The binder covered a largely hydrophobic surface on phosphoglycerate mutase from Paenibacillus, formed by two β-strands and the helices and loops beside them. Every structure and binding outcome described here came from computation, and none from measurement.

Target sequence: MNFREAKLKVYKDIYYSFPDGESTISAQGRAIKTIVKILNEYREKKIVIGTHGDIMTLILNYFNNQFDFEFWESTSMPDIYKLEFKNHELKEVKRLWLE

The starting design, an 86-residue minibinder: QTIGDNSDPVVVRLPDSGRPDDEPEPPEIDPERLAARIAEAWRRRGVDVSAERLARPFRQAKPGAGVFLNGPVSLSAALRRALRRQ

Predicted complex (target, then binder):
Amino acid sequence: MNFREAKLKVYKDIYYSFPDGESTISAQGRAIKTIVKILNEYREKKIVIGTHGDIMTLILNYFNNQFDFEFWESTSMPDIYKLEFKNHELKEVKRLWLE
Amino acid sequence: QTIGDNSDPVVVRLPDSGRPDDEPEPPEIDPERLAARIAEAWRRRGVDVSAERLARPFRQAKPGAGVFLNGPVSLSAALRRALRRQ
């Protein structure tokens, strides 16, 4: 199984985990818990949030399931997005990275 | 790239227009220094981007919205280097 096929598998079955890995649903839960804390703590501050792997996609996916494996595959390395929240809901997603 | 290597998000605070008084100052870093540190760390991982391209969205950060950076190197490493005195 190549890397792309393995990644697709964990997006199609969010409870599946490879040996020594973490399931998609578990990783998403940790990311959302952390993001909510950050957004509450820094409500009136300007912040940059660094992510690695597919955590940014999982955060987006939590709020709108159209952000899935195909979105993850479409992101560049590196990439930059602005995510705007209101009342704990995602209001705007804007890509700030241009090639 | 490792399957399931999903490190927790790392936050970096950018400067406000005001300054705190006697309160402990939380760590923050100006957009130019943050961009330079990230560009350097990423270059070592084979990602060649200019610090200016990174700094532009950082300068445009606003309260209520996060600038989400996705890259090959955890921002924690870049933040530790940025906060160390050189």

Each variant was built on the template, meaning the best design up to that point. All replacements were in the binder.

## Variant 1: L14E/L34M

L14E/L34M was predicted to bind far worse. Binder L14 had lain against target K46 and V48, and binder L34 also touched that valine. The variant could not be placed reliably, so its contacts were unknown, though a charged glutamate plausibly suited this greasy patch poorly.

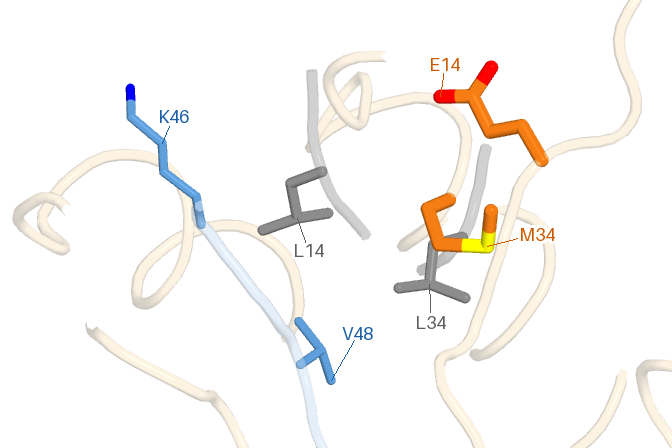
L14E/L34M overlaid on the template's pose near target K46 and V48, with old side chains gray, new ones orange and target residues blue. The close-ups each come from a single predicted structure, whose polar contacts are dashed; the description keeps to bonds found in a majority of the models.

## Variant 2: L14Y/L54V

With L14Y/L54V, the modelled interface deteriorated sharply, leaving no dependable arrangement. Tyrosine may have fitted poorly in place of binder L14, while valine shortened a side chain that had only grazed target I80 and W97.

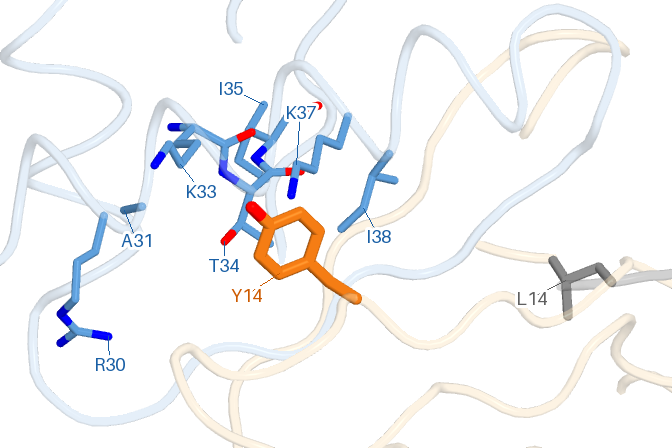
L14Y overlaid on the template's pose, with target T34, I35 and I38.

## Variant 3: Q1M/L14Q

Q1M/L14Q was predicted to weaken binding greatly. Binder Q1 had rested on target F3, but the variant's position was uncertain. Losing L14, here to a polar amide, was the common thread so far, although never the only change.

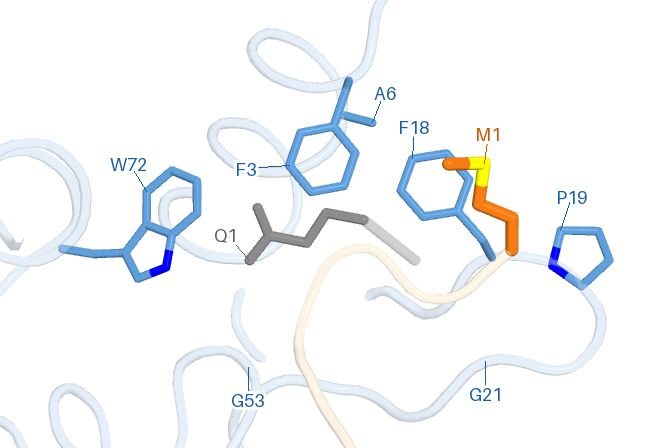
Q1M overlaid on the template's pose, with target F3, A6 and F18.

## Variant 4: R13K/V49F

R13K/V49F was predicted to be very damaging, and no clear binding mode emerged. Lysine kept the positive charge of binder R13, which had sat beside target Y42 and the like-charged K45. Phenylalanine may have crowded the spot where binder V49 met target P78 and W97.

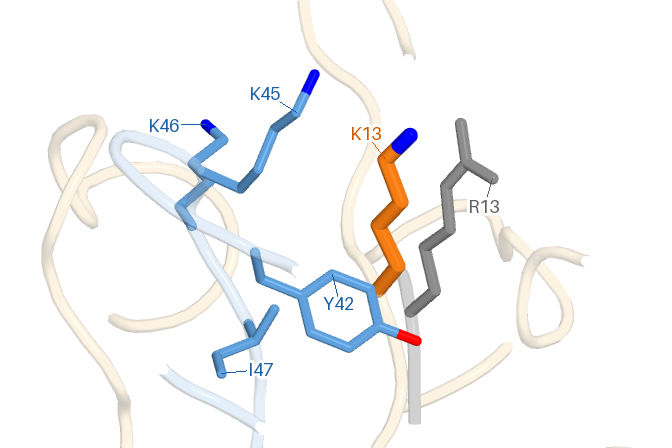
R13K beside target Y42 and K45.

## Variant 5: P9L/L69I/G71M

P9L/L69I/G71M was predicted to bind far better and became the template. Binder I69 and M71 preserved their backbone hydrogen bonds to the target strand. Binder position 9, however, moved from target T34, I35 and I55 to V48.

The binder's first strand had changed register, pairing with different partners: its L14 now bonded to the backbone of target G50, among T34, I35, I49 and T51. Removing a rigid proline may have allowed this, but no replacement was tested alone.

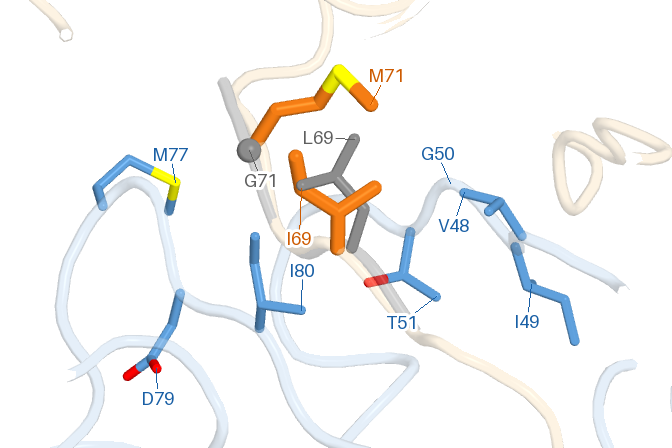
L69I/G71M with target I49, T51 and I80.

## Variant 6: S17A/L75F

S17A/L75F was predicted to destabilize the complex severely. Neither position touched the target consistently, before or after. Binder I69 lost one hydrogen bond to target T51, and binder N70 changed partners, but the contacts offered no clear explanation.

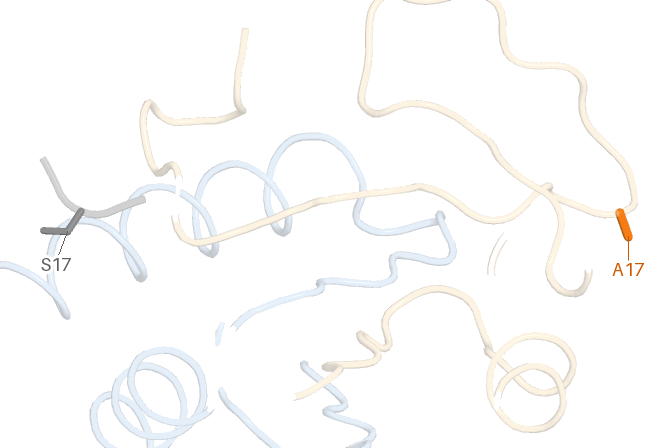
S17A with the template overlaid on the new pose and no target residue nearby.

## Variant 7: L14A/A65L

Predicted binding was far worse for L14A/A65L, which found no reliable placement. Alanine probably underfilled the hydrophobic site around target I35 and I49. Leucine also added bulk where binder A65 had met the charged target residues K82 and E84.

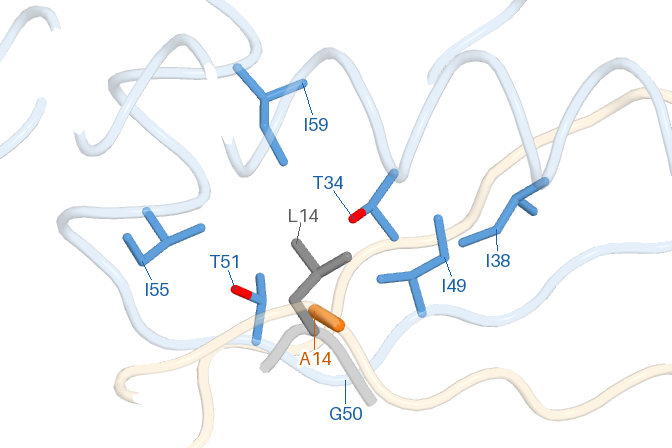
L14A with target T34, I49 and T51.

## Variant 8: L14M/F68Y

The modelled interface deteriorated greatly with L14M/F68Y, and the binder sat differently. Its M14 lay along target G50, T51 and H52. Binder F68 had nestled among target I35, I49, M56, I59 and L83, whereas tyrosine reached only I49, perhaps because a hydroxyl is costly to bury among hydrocarbons.

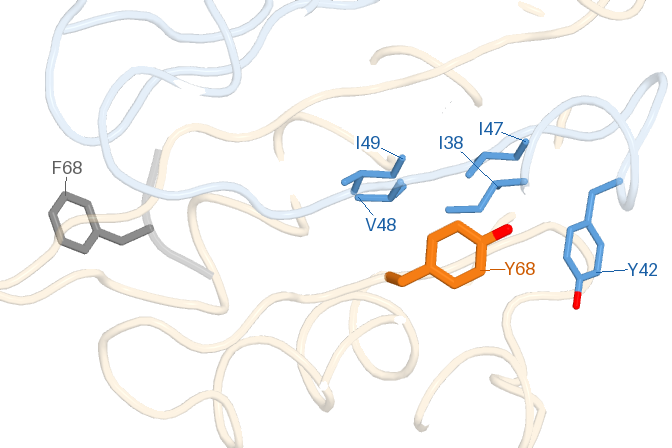
F68Y near target I47, V48 and I49, with the template overlaid on the new pose.

## Variant 9: N6D/L14Q

N6D/L14Q was predicted to bind much worse, and its contacts could not be assigned. Binder N6 had held target K46 through its backbone, which aspartate could also do. A polar glutamine in the hydrophobic site of binder L14 seemed the likelier problem.

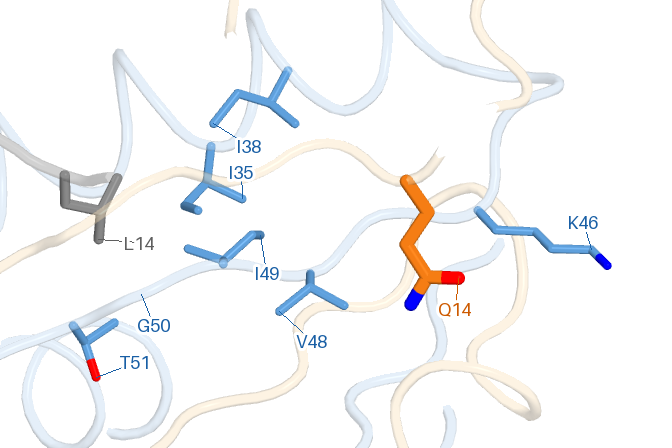
L14Q overlaid on the template's pose, with target I35, I49 and T51.

## Variant 10: D5S/F68L

D5S/F68L was predicted to weaken binding substantially. Binder position 5 had no lasting contact in either form. Binder L68 kept the backbone bond to target Y81 but no longer reached I35 or I59, suggesting that leucine filled the pocket less completely.

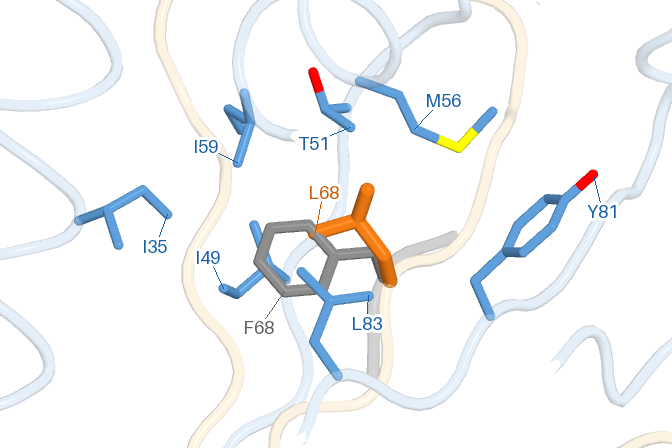
F68L among target I35, I49, M56, I59 and L83.

## Variant 11: N6D/G66L

N6D/G66L was predicted to strengthen binding, and both replacements entered the template. Binder D6 retained the backbone bond to target K46. Binder G66 had offered only a backbone bond to target L83; leucine kept it and added packing against target I35, L39, I47, I49 and F85. Filling this hydrophobic hollow was a plausible source of the gain, though it was not tested separately.

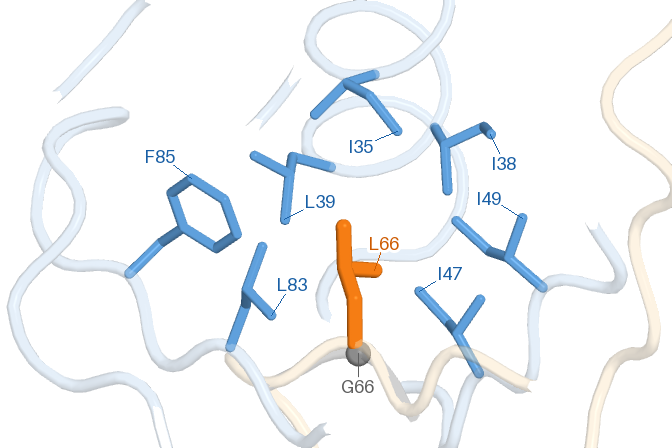
G66L among target I35, L39, I47, I49 and F85.

## Variant 12: V12G/V49I

V12G/V49I was predicted to bind worse. The binder shifted, and its position 12 lost contact with target I38 and a backbone bond to G50. Binder position 49 traded target W97 for P78. Glycine's flexibility may have loosened the first strand.

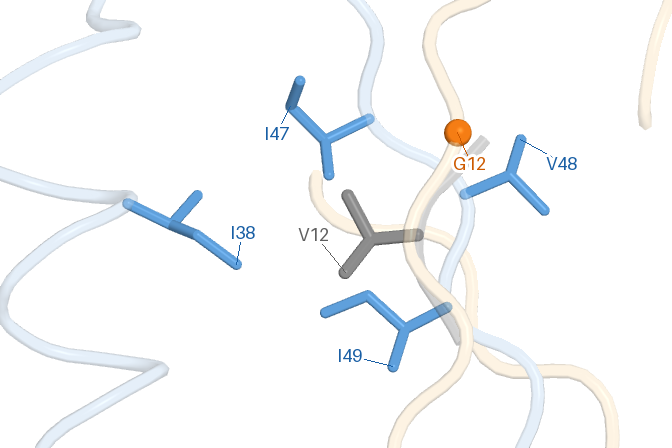
V12G near target I38 and V48.

## Variant 13: L34Y/V49I

L34Y/V49I was predicted to be highly damaging. Binder Y34 still touched target V48, and binder I49 reached target P78 as well as W97, so local contacts explained little. Farther away, binder L14 lost target T51, and binder K62 lost a salt bridge to target E84.

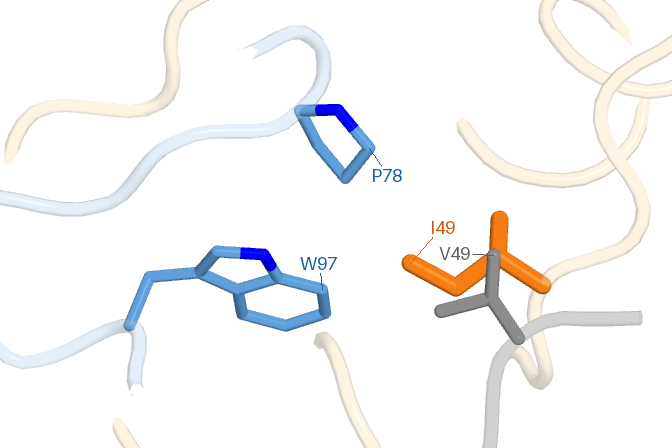
V49I beside target P78 and W97.

## Variant 14: V12A/N70V

The modelled interface improved with V12A/N70V, which became the template. Binder V70 gave up asparagine's hydrogen bonds to target T51 and G53 but packed against G53, M56, M77 and D79; a nonpolar side chain plausibly suited the two methionines. Binder A12 lost the same contacts as glycine had, so those losses alone could not explain variant 12.

The binder also shifted. Its D8 regained a salt bridge to target R30, and its L14 returned to target K46 and V48, as in the starting design.

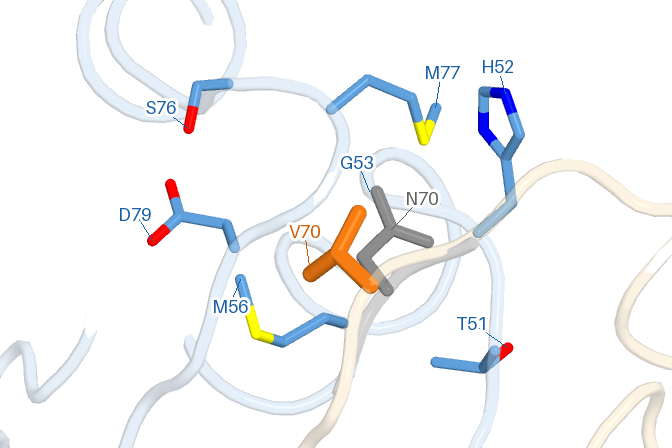
N70V with target G53, M56, M77 and D79.

## Variant 15: P26A/V49I/F68I

P26A/V49I/F68I was predicted to be tolerated without gain, so the template stayed. Binder A26 added a backbone hydrogen bond to target Y42, while binder I49 lost target W97. Binder I68 kept target M56 and L83 but lost I49, T51 and I59. The nearby binder L66 may have made a smaller residue more acceptable than in variant 10.

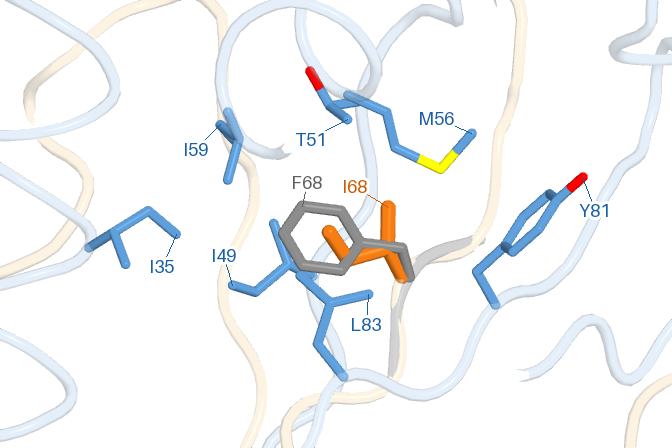
F68I with target I49, M56, I59 and L83.

## Variant 16: R53Q/L66F

R53Q/L66F left predicted binding about the same and was not kept. Binder Q53 still held target W97 and L98 but lost E99. Binder F66 added target I38 to leucine's contacts. The two effects may have been small or may have cancelled.

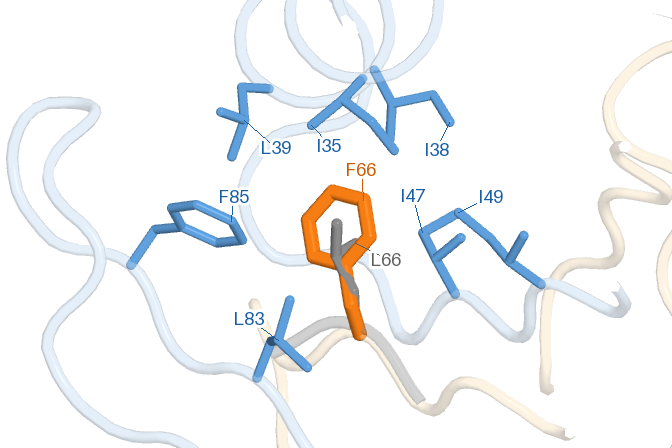
L66F among target I35, I38, L39 and F85.

## What the predictions favored

The best design was variant 14, carrying N6D/P9L/V12A/G66L/L69I/N70V/G71M, and it was predicted to bind far better than the start.

Its sequence: QTIGDDSDLVVARLPDSGRPDDEPEPPEIDPERLAARIAEAWRRRGVDVSAERLARPFRQAKPGALVFIVMPVSLSAALRRALRRQ

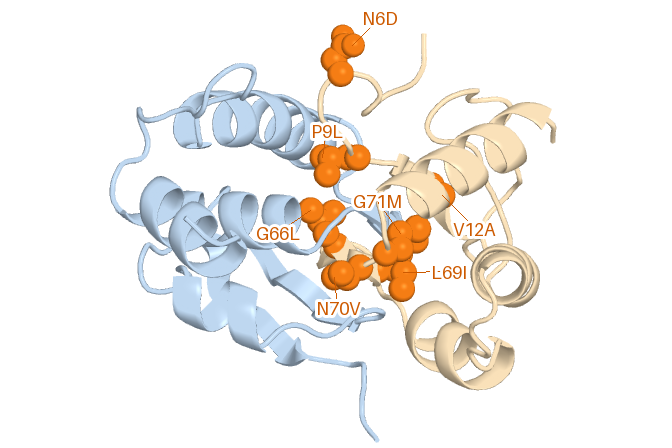
The final complex, with the target pale blue, the binder pale orange and side chains changed from the start as orange spheres.

The predictions favored two binder strands paired with the target's backbone: positions 10 to 14 along target K46 to G50, and positions 66 to 71 between target I47 to T51 and D79 to L83. Hydrophobic side chains completed the fit, with leucine or phenylalanine at binder position 66, phenylalanine at 68 (isoleucine was tolerated in one combination), isoleucine at 69 and valine at 70. The best design also had leucine at 9 and 14 and alanine at 12.

Because replacements always came in groups, these preferences remained inferences. The most consistent warning was against replacing binder L14, since every variant that did so was predicted to bind far worse. The predictions also argued against glycine at binder position 12, tyrosine or leucine at 68, and aromatic bulk at 34 or 49.